Shaping an antibody Fv against a Ras-associating domain

The starting design is an antibody Fv that the model cannot place on its target with any confidence. That target is the Ras-associating domain of a Rap guanine nucleotide exchange factor from Caenorhabditis elegans. All structures and outcomes here are computed predictions, plausible but untested by experiment.

Target sequence: PEHVLKIYRNDQTFKYLPVYKETSAQNVVQLALQEFNMTAEGSPEWSLCECTVTIDGVIKQRRLPPQMENLAERIALNSRYYLKNNSR

Starting design: VH: EVQLVQSGAEVKKPGESLKISCKGSGYSFTYDGDGWVRQMPGKGLEWMGIIYPPDSDIRYSPSFQGQVTISADKSISTAYLQWSSLKASDTAMYYCAREDVGDDGHNSFDYWGQGTLVTVSS VL: QSVLTQPPSVSGAPGQRVTISCTGSSSNIGSDTYVHWYQQLPGTAPKLLIYGNNQRPSGVPDRFSGSKSGTSASLAITGLQSEDEADYYCQSFDIILDTGVFGGGTKLTVL

Co-folded model of the target and the binder:
Amino acid sequence: PEHVLKIYRNDQTFKYLPVYKETSAQNVVQLALQEFNMTAEGSPEWSLCECTVTIDGVIKQRRLPPQMENLAERIALNSRYYLKNNSR
Amino acid sequence: EVQLVQSGAEVKKPGESLKISCKGSGYSFTYDGDGWVRQMPGKGLEWMGIIYPPDSDIRYSPSFQGQVTISADKSISTAYLQWSSLKASDTAMYYCAREDVGDDGHNSFDYWGQGTLVTVSS
Amino acid sequence: QSVLTQPPSVSGAPGQRVTISCTGSSSNIGSDTYVHWYQQLPGTAPKLLIYGNNQRPSGVPDRFSGSKSGTSASLAITGLQSEDEADYYCQSFDIILDTGVFGGGTKLTVL
């Protein structure tokens, strides 16, 4: 794998996922659910969220489009990718 | 099968440097965390810091930030804890432990090294 | 001063139930965090006893159990045996510090 993604949950646990440049955000969700042993949760109910902490400590969140690729190179400085439930 | 083997006991004088090691086997060292825990004589466990090798994410407890350096060499599955200038108050048992990142372990320390006793006296 | 507060000692007779408390704050024991427990027998390294609030690793007897409520956690030991005499530590992850934190430890004496 050409890249390693770090995917967090709200409890601040995380997993490292080896990915390719072509791996989509939807594929990352599926891999993350498997790594977190959450396969019973259902993949369509989850998404990746890019969470950024600004210099003054404000947290900004953005849900990624499922088709977005090249995530290791796209992540903003001071940001983390989180696995988030769509209903919350 | 999972093992963490630490370097042997050390007897040092104040002001000397020291680097102790923790070699992991039987698991994917590259993806799991390697944490360090201090236990002063007759006292409880203190969380010192941890390294996550894939991105060299190192986190120190505030009490240990700037007091020790944590590092790893992935090629030999070994983590290190080091001091540039030891103090008598560094006399303690030092444990390394694996933080379970690759399983459903919720950041627990599921396997521990045997400990390295460091004695610092003049 | 440990970040998580445990009683310094507890005691019980063989066969009895004892509990060990662990009190923190919302940043280290809350709805999004997990509490782990370690047993340290005299002269040995700590050993994982309970993880993820209430789960037992393979080989840990079911007389050990854990729970979490609010900003506190509890380890329960039923059917107390002399071999349970040890120090017990709670641990969690502080989501503000991004680091682990331990309780001060509890010495269990079997009478």

Residues are numbered sequentially along each chain, not by an antibody scheme. Binder residues are marked VH or VL, and unmarked residues belong to the target. Each mutant is compared with the parent sequence, meaning the best design so far.

VH P54V, in CDR-H2, is predicted to bind better. The Fv now has a defined placement, with the valine lying against V4 and Y16 on the target's strands. A small branched hydrocarbon suits this aliphatic and aromatic patch, and removing proline may also free the loop backbone. The swap is carried forward.

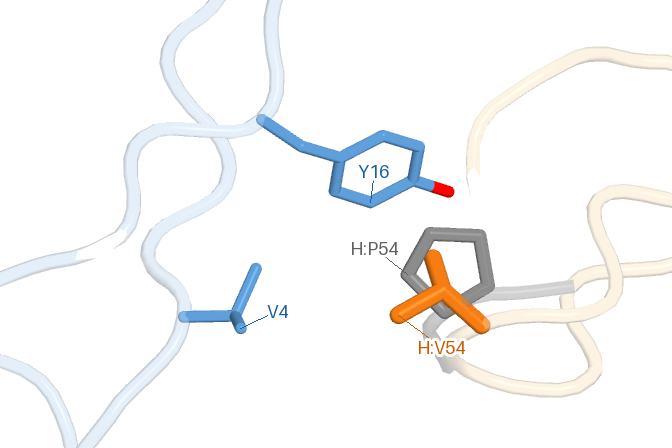
VH P54V beside target V4 and Y16, with the old side chain in gray, the new one in orange and target residues in blue. Each close-up shows one of several predicted models, with close polar atoms joined by dashes; the text goes by what most predictions agree on, which may be fewer bonds.

VH D32Y + VH D103G + VH N107R underperforms in silico. In CDR-H3, the arginine hydrogen-bonds to the Q12 backbone and rests on T13, which asparagine only grazed. The glycine, however, gives up the backbone hydrogen bond that VH D103 made to K15, and VH position 32, in CDR-H1, holds no lasting contact as either residue. Elsewhere, VH V101 gains a backbone bond with F14 and VL D32 meets N10, while VH Y31 leaves V4 and VH R59 leaves K6 and Y8. These mixed changes single out no culprit, and the parent sequence stays.

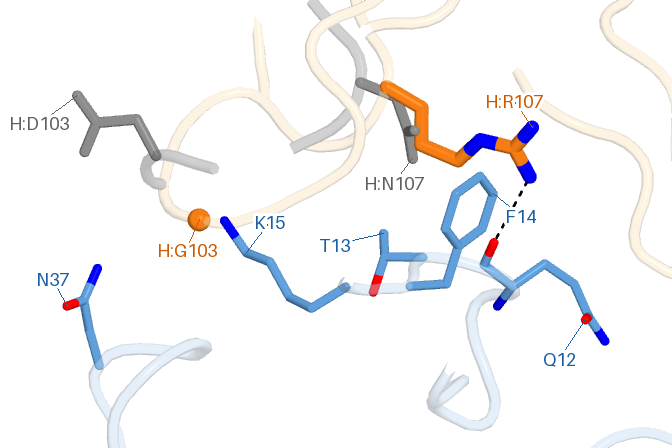
VH N107R and VH D103G with target Q12, T13, F14, K15 and N37.

VH D103G + VH H106S + VH N107R outperforms the parent sequence in silico. The arginine again engages the Q12 backbone and T13. This time VH G103 keeps the backbone hydrogen bond to K15, and VH G102 adds its own, while the serine sacrifices only the histidine's faint touch on R9. A more flexible CDR-H3 may settle better along the strand. Since the previous mutant shared the glycine and arginine, the accompanying swap appears to matter. All three swaps are kept.

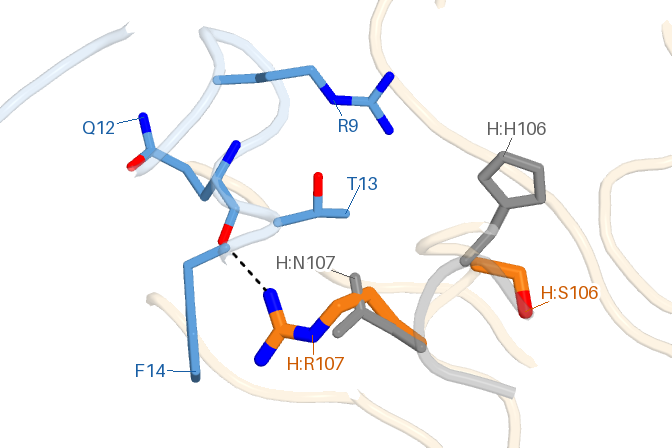
VH N107R and VH H106S with target R9, Q12, T13 and F14.

With VH V54H + VH D104T, predicted binding is improved. Histidine covers V4 and Y16 as valine did, threonine brushes K15 as aspartate did, and VH Y52 loses its contact with Y16. The contacts do not explain the gain, and neither swap can be credited alone. Both enter the parent sequence.

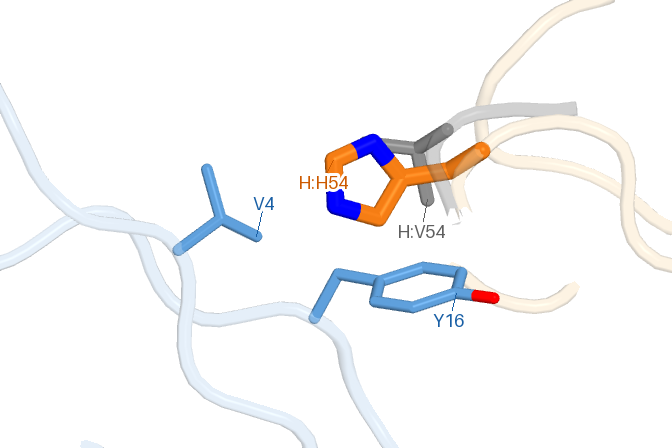
VH V54H next to target V4 and Y16.

VH H54F + VL L97N is predicted to bind worse. Phenylalanine takes over the histidine's contacts with V4 and Y16, and VL position 97, in CDR-L3, has no stable contact before or after. The losses are hydrogen bonds elsewhere: VH R59 to Y8, VH G102 to K15 and VH R107 to the Q12 backbone. Either swap may disturb the fit indirectly, and neither is kept.

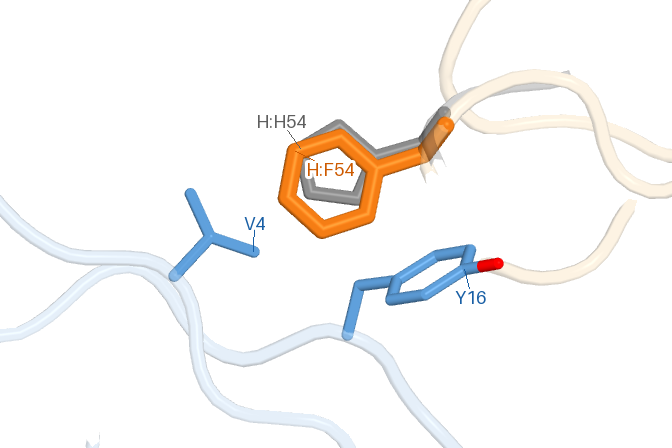
VH H54F next to target V4 and Y16.

For VL Y34H, in CDR-L1, predicted binding is slightly stronger. Both rings only skim D11, in a target loop, so the contacts offer no clear reason. A smaller ring able to donate a hydrogen bond is nevertheless a reasonable neighbor for a carboxylate. The histidine is carried forward.

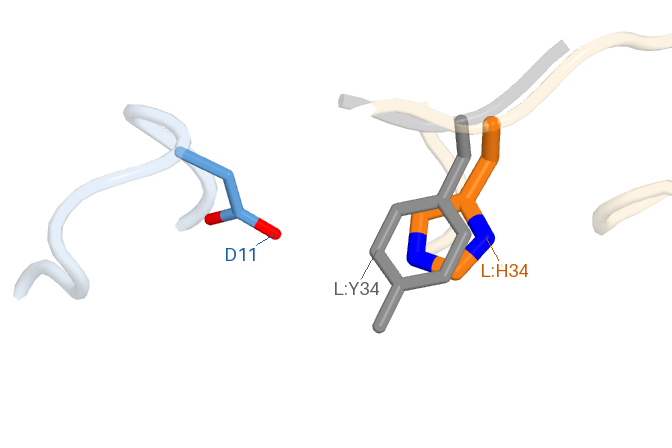
VL Y34H near target D11.

VH V101F + VL I95R is predicted to be severely damaging. In the parent sequence, VH V101 sits against F14 and Y16 and makes a backbone hydrogen bond to K15, while VL I95, in CDR-L3, lies against D11 and Q12. The mutant can no longer be placed reliably. Enlarging both residues, and giving one a charge, may be more than the interface can accommodate, though their effects cannot be separated here. Both swaps are dropped.

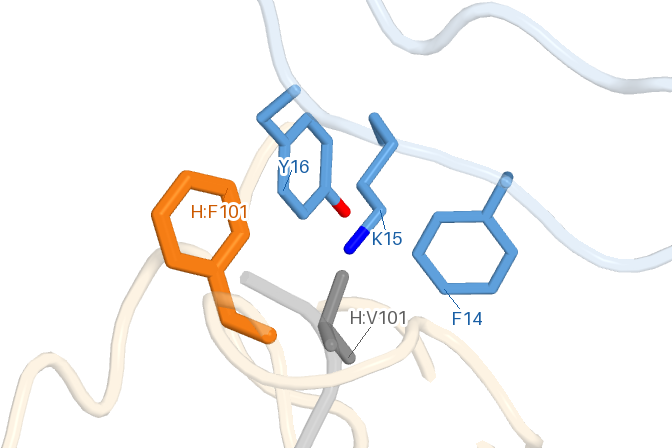
VH V101F with target F14, K15 and Y16.

VH D32Y + VH H54V is predicted to be advantageous. The restored valine keeps the contacts with V4 and Y16, VH Y52 returns to Y16, and VH R59 no longer sits near the similarly charged K6. Better packing and less repulsion could account for the gain. The new tyrosine, like the aspartate, has no steady partner on the target, so any effect is probably indirect. Both swaps are kept. Notice that VH D32Y earlier belonged to a losing mutant and VH V54H to a winning one: a combined result is no verdict on each member.

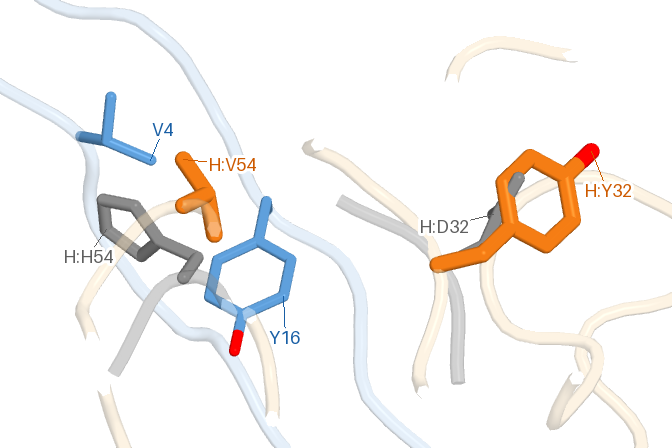
VH H54V and VH D32Y with target V4 and Y16.

VH V54M + VH V101F leaves predicted binding essentially unchanged. Methionine holds Y16 but loses V4. Phenylalanine still meets F14 and Y16, with its backbone now bonding to F14 instead of K15. VH R107 and VL I95 gain packing against Q12, whereas VH Y52 comes off Y16, VH R107 off F14 and VL D32 off D11. The trades seem to cancel, and the parent sequence stands. Since phenylalanine fits here, VL I95R becomes the likelier cause of the earlier collapse, although the backgrounds differ.

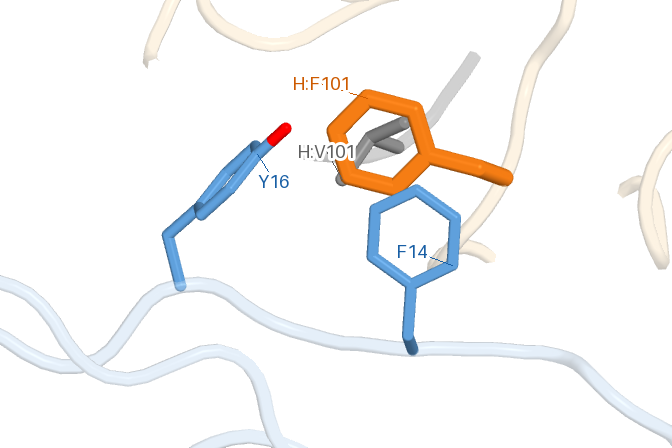
VH V101F with target F14 and Y16.

Predicted binding is far weaker for the reversion VH R107N. Arginine hydrogen-bonded to the Q12 backbone and lay across T13 and F14, but asparagine scarcely reaches T13. The Fv shifts: VH V101 loses F14 and its bond to K15, and VL T33 leaves Q12. VH T104 now meets N37, and VH R59 bonds to Y8 while again approaching K6. This isolated swap suggests that arginine anchors CDR-H3, its long stem packing along the strand while its polar end can bond to exposed backbone. The arginine stays.

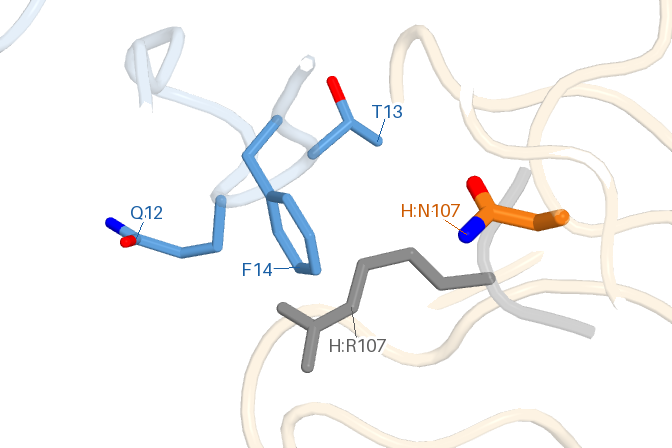
VH R107N with target Q12, T13 and F14.

VH G105H + VL H34N is predicted to be tolerated, with no clear gain. The CDR-H3 glycine lightly touched T13 and K15, and its replacement finds no lasting contact. By now VL H34 both hydrogen-bonds to D11 and presses against it. Asparagine keeps the bond without the packing, and VL D32 also slips off D11. A polar partner may be enough at this spot. The parent sequence is retained.

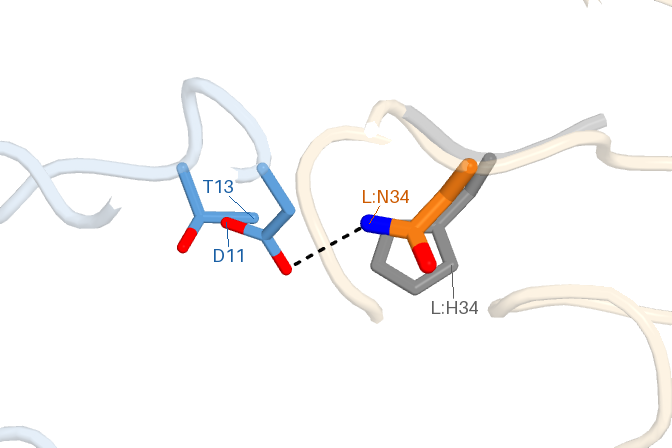
VL H34N with target D11 and T13.

With VH Y52V + VH V101M, predicted binding is reduced. Each original residue spanned both F14 and Y16. The new valine in CDR-H2 reaches only Y16, and the methionine packs only against F14, though its backbone bond to K15 survives. VH V54 also loses V4. Thinner coverage of the hydrophobic patch is the likely cost, and the swaps are discarded.

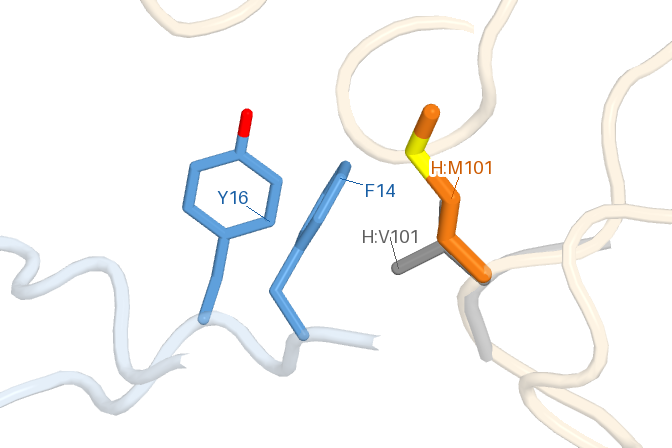
VH V101M with target F14 and Y16.

VH E99W is predicted to bind far worse. The glutamate, at the base of CDR-H3, made only a glancing contact with F14, yet with tryptophan the model finds no dependable placement. That small contact does not explain so large an effect. Perhaps the bulky ring distorts the loop or its seating against VL. The glutamate is kept.

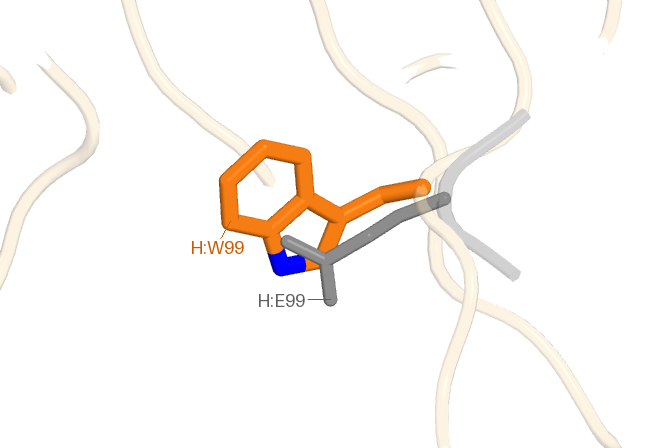
VH E99W, with the old binder laid onto the new pose and no target residue close enough to draw.

VH D57Q + VL F93Q performs about the same as the parent sequence in silico. In CDR-H2, the salt bridge to K6 becomes a hydrogen bond, and in CDR-L3, glutamine gives up the phenylalanine's contact with Q12. VL I95 picks up Q12 and a backbone hydrogen bond to R80, while VL D98 loses its salt bridge to R80 and VH R59 moves near K6. The new contacts plausibly offset the losses, and neither swap is adopted.

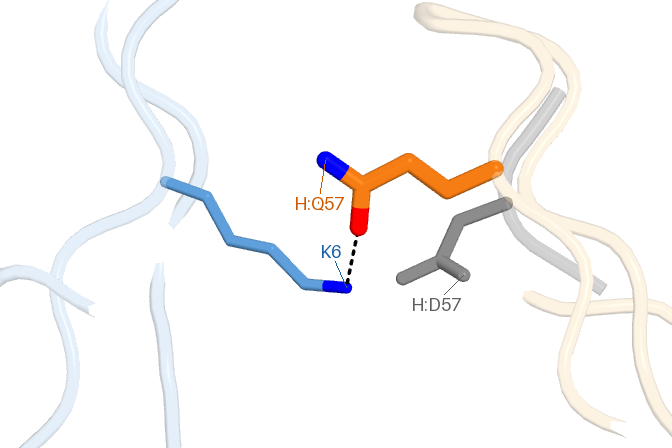
VH D57Q beside target K6.

The best design is therefore the one reached with VH D32Y + VH H54V. Relative to the start, it carries VH D32Y + VH P54V + VH D103G + VH D104T + VH H106S + VH N107R + VL Y34H. It is predicted to bind far better than the starting design, and its interface is modelled with confidence.

Final design: VH: EVQLVQSGAEVKKPGESLKISCKGSGYSFTYYGDGWVRQMPGKGLEWMGIIYPVDSDIRYSPSFQGQVTISADKSISTAYLQWSSLKASDTAMYYCAREDVGGTGSRSFDYWGQGTLVTVSS VL: QSVLTQPPSVSGAPGQRVTISCTGSSSNIGSDTHVHWYQQLPGTAPKLLIYGNNQRPSGVPDRFSGSKSGTSASLAITGLQSEDEADYYCQSFDIILDTGVFGGGTKLTVL

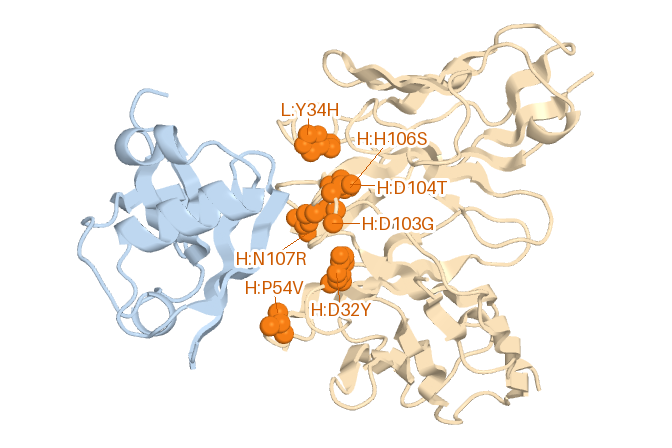
The whole final complex, with the target in pale blue, the binder in pale orange and side chains that differ from the start as orange spheres.

The predictions favor a binder that follows the target strand from Q12 to Y16 and covers the hydrophobic patch of V4, F14 and Y16. The clearest single-swap evidence supports arginine at VH 107, long enough to bond to the Q12 backbone while lying on T13 and F14, and valine over proline at VH 54. An aromatic VH Y52 and a compact, hydrophobic VH V101 each span F14 and Y16, and the CDR-H3 backbone bonds to K15.

Around this core, the predictions favor complementary polar groups: VH D55 for Y16, VH D57 for K6, VL D98 for R80 and a hydrogen-bonding residue at VL 34 for D11. VL D32 adds packing against D11, and VL T33 and VL F93 against Q12. Several of these outer contacts appear exchangeable. The changes to avoid are shortening VH R107 to asparagine, putting tryptophan at VH 99, thinning the cover over F14 and Y16 and, less certainly, placing arginine at VL 95.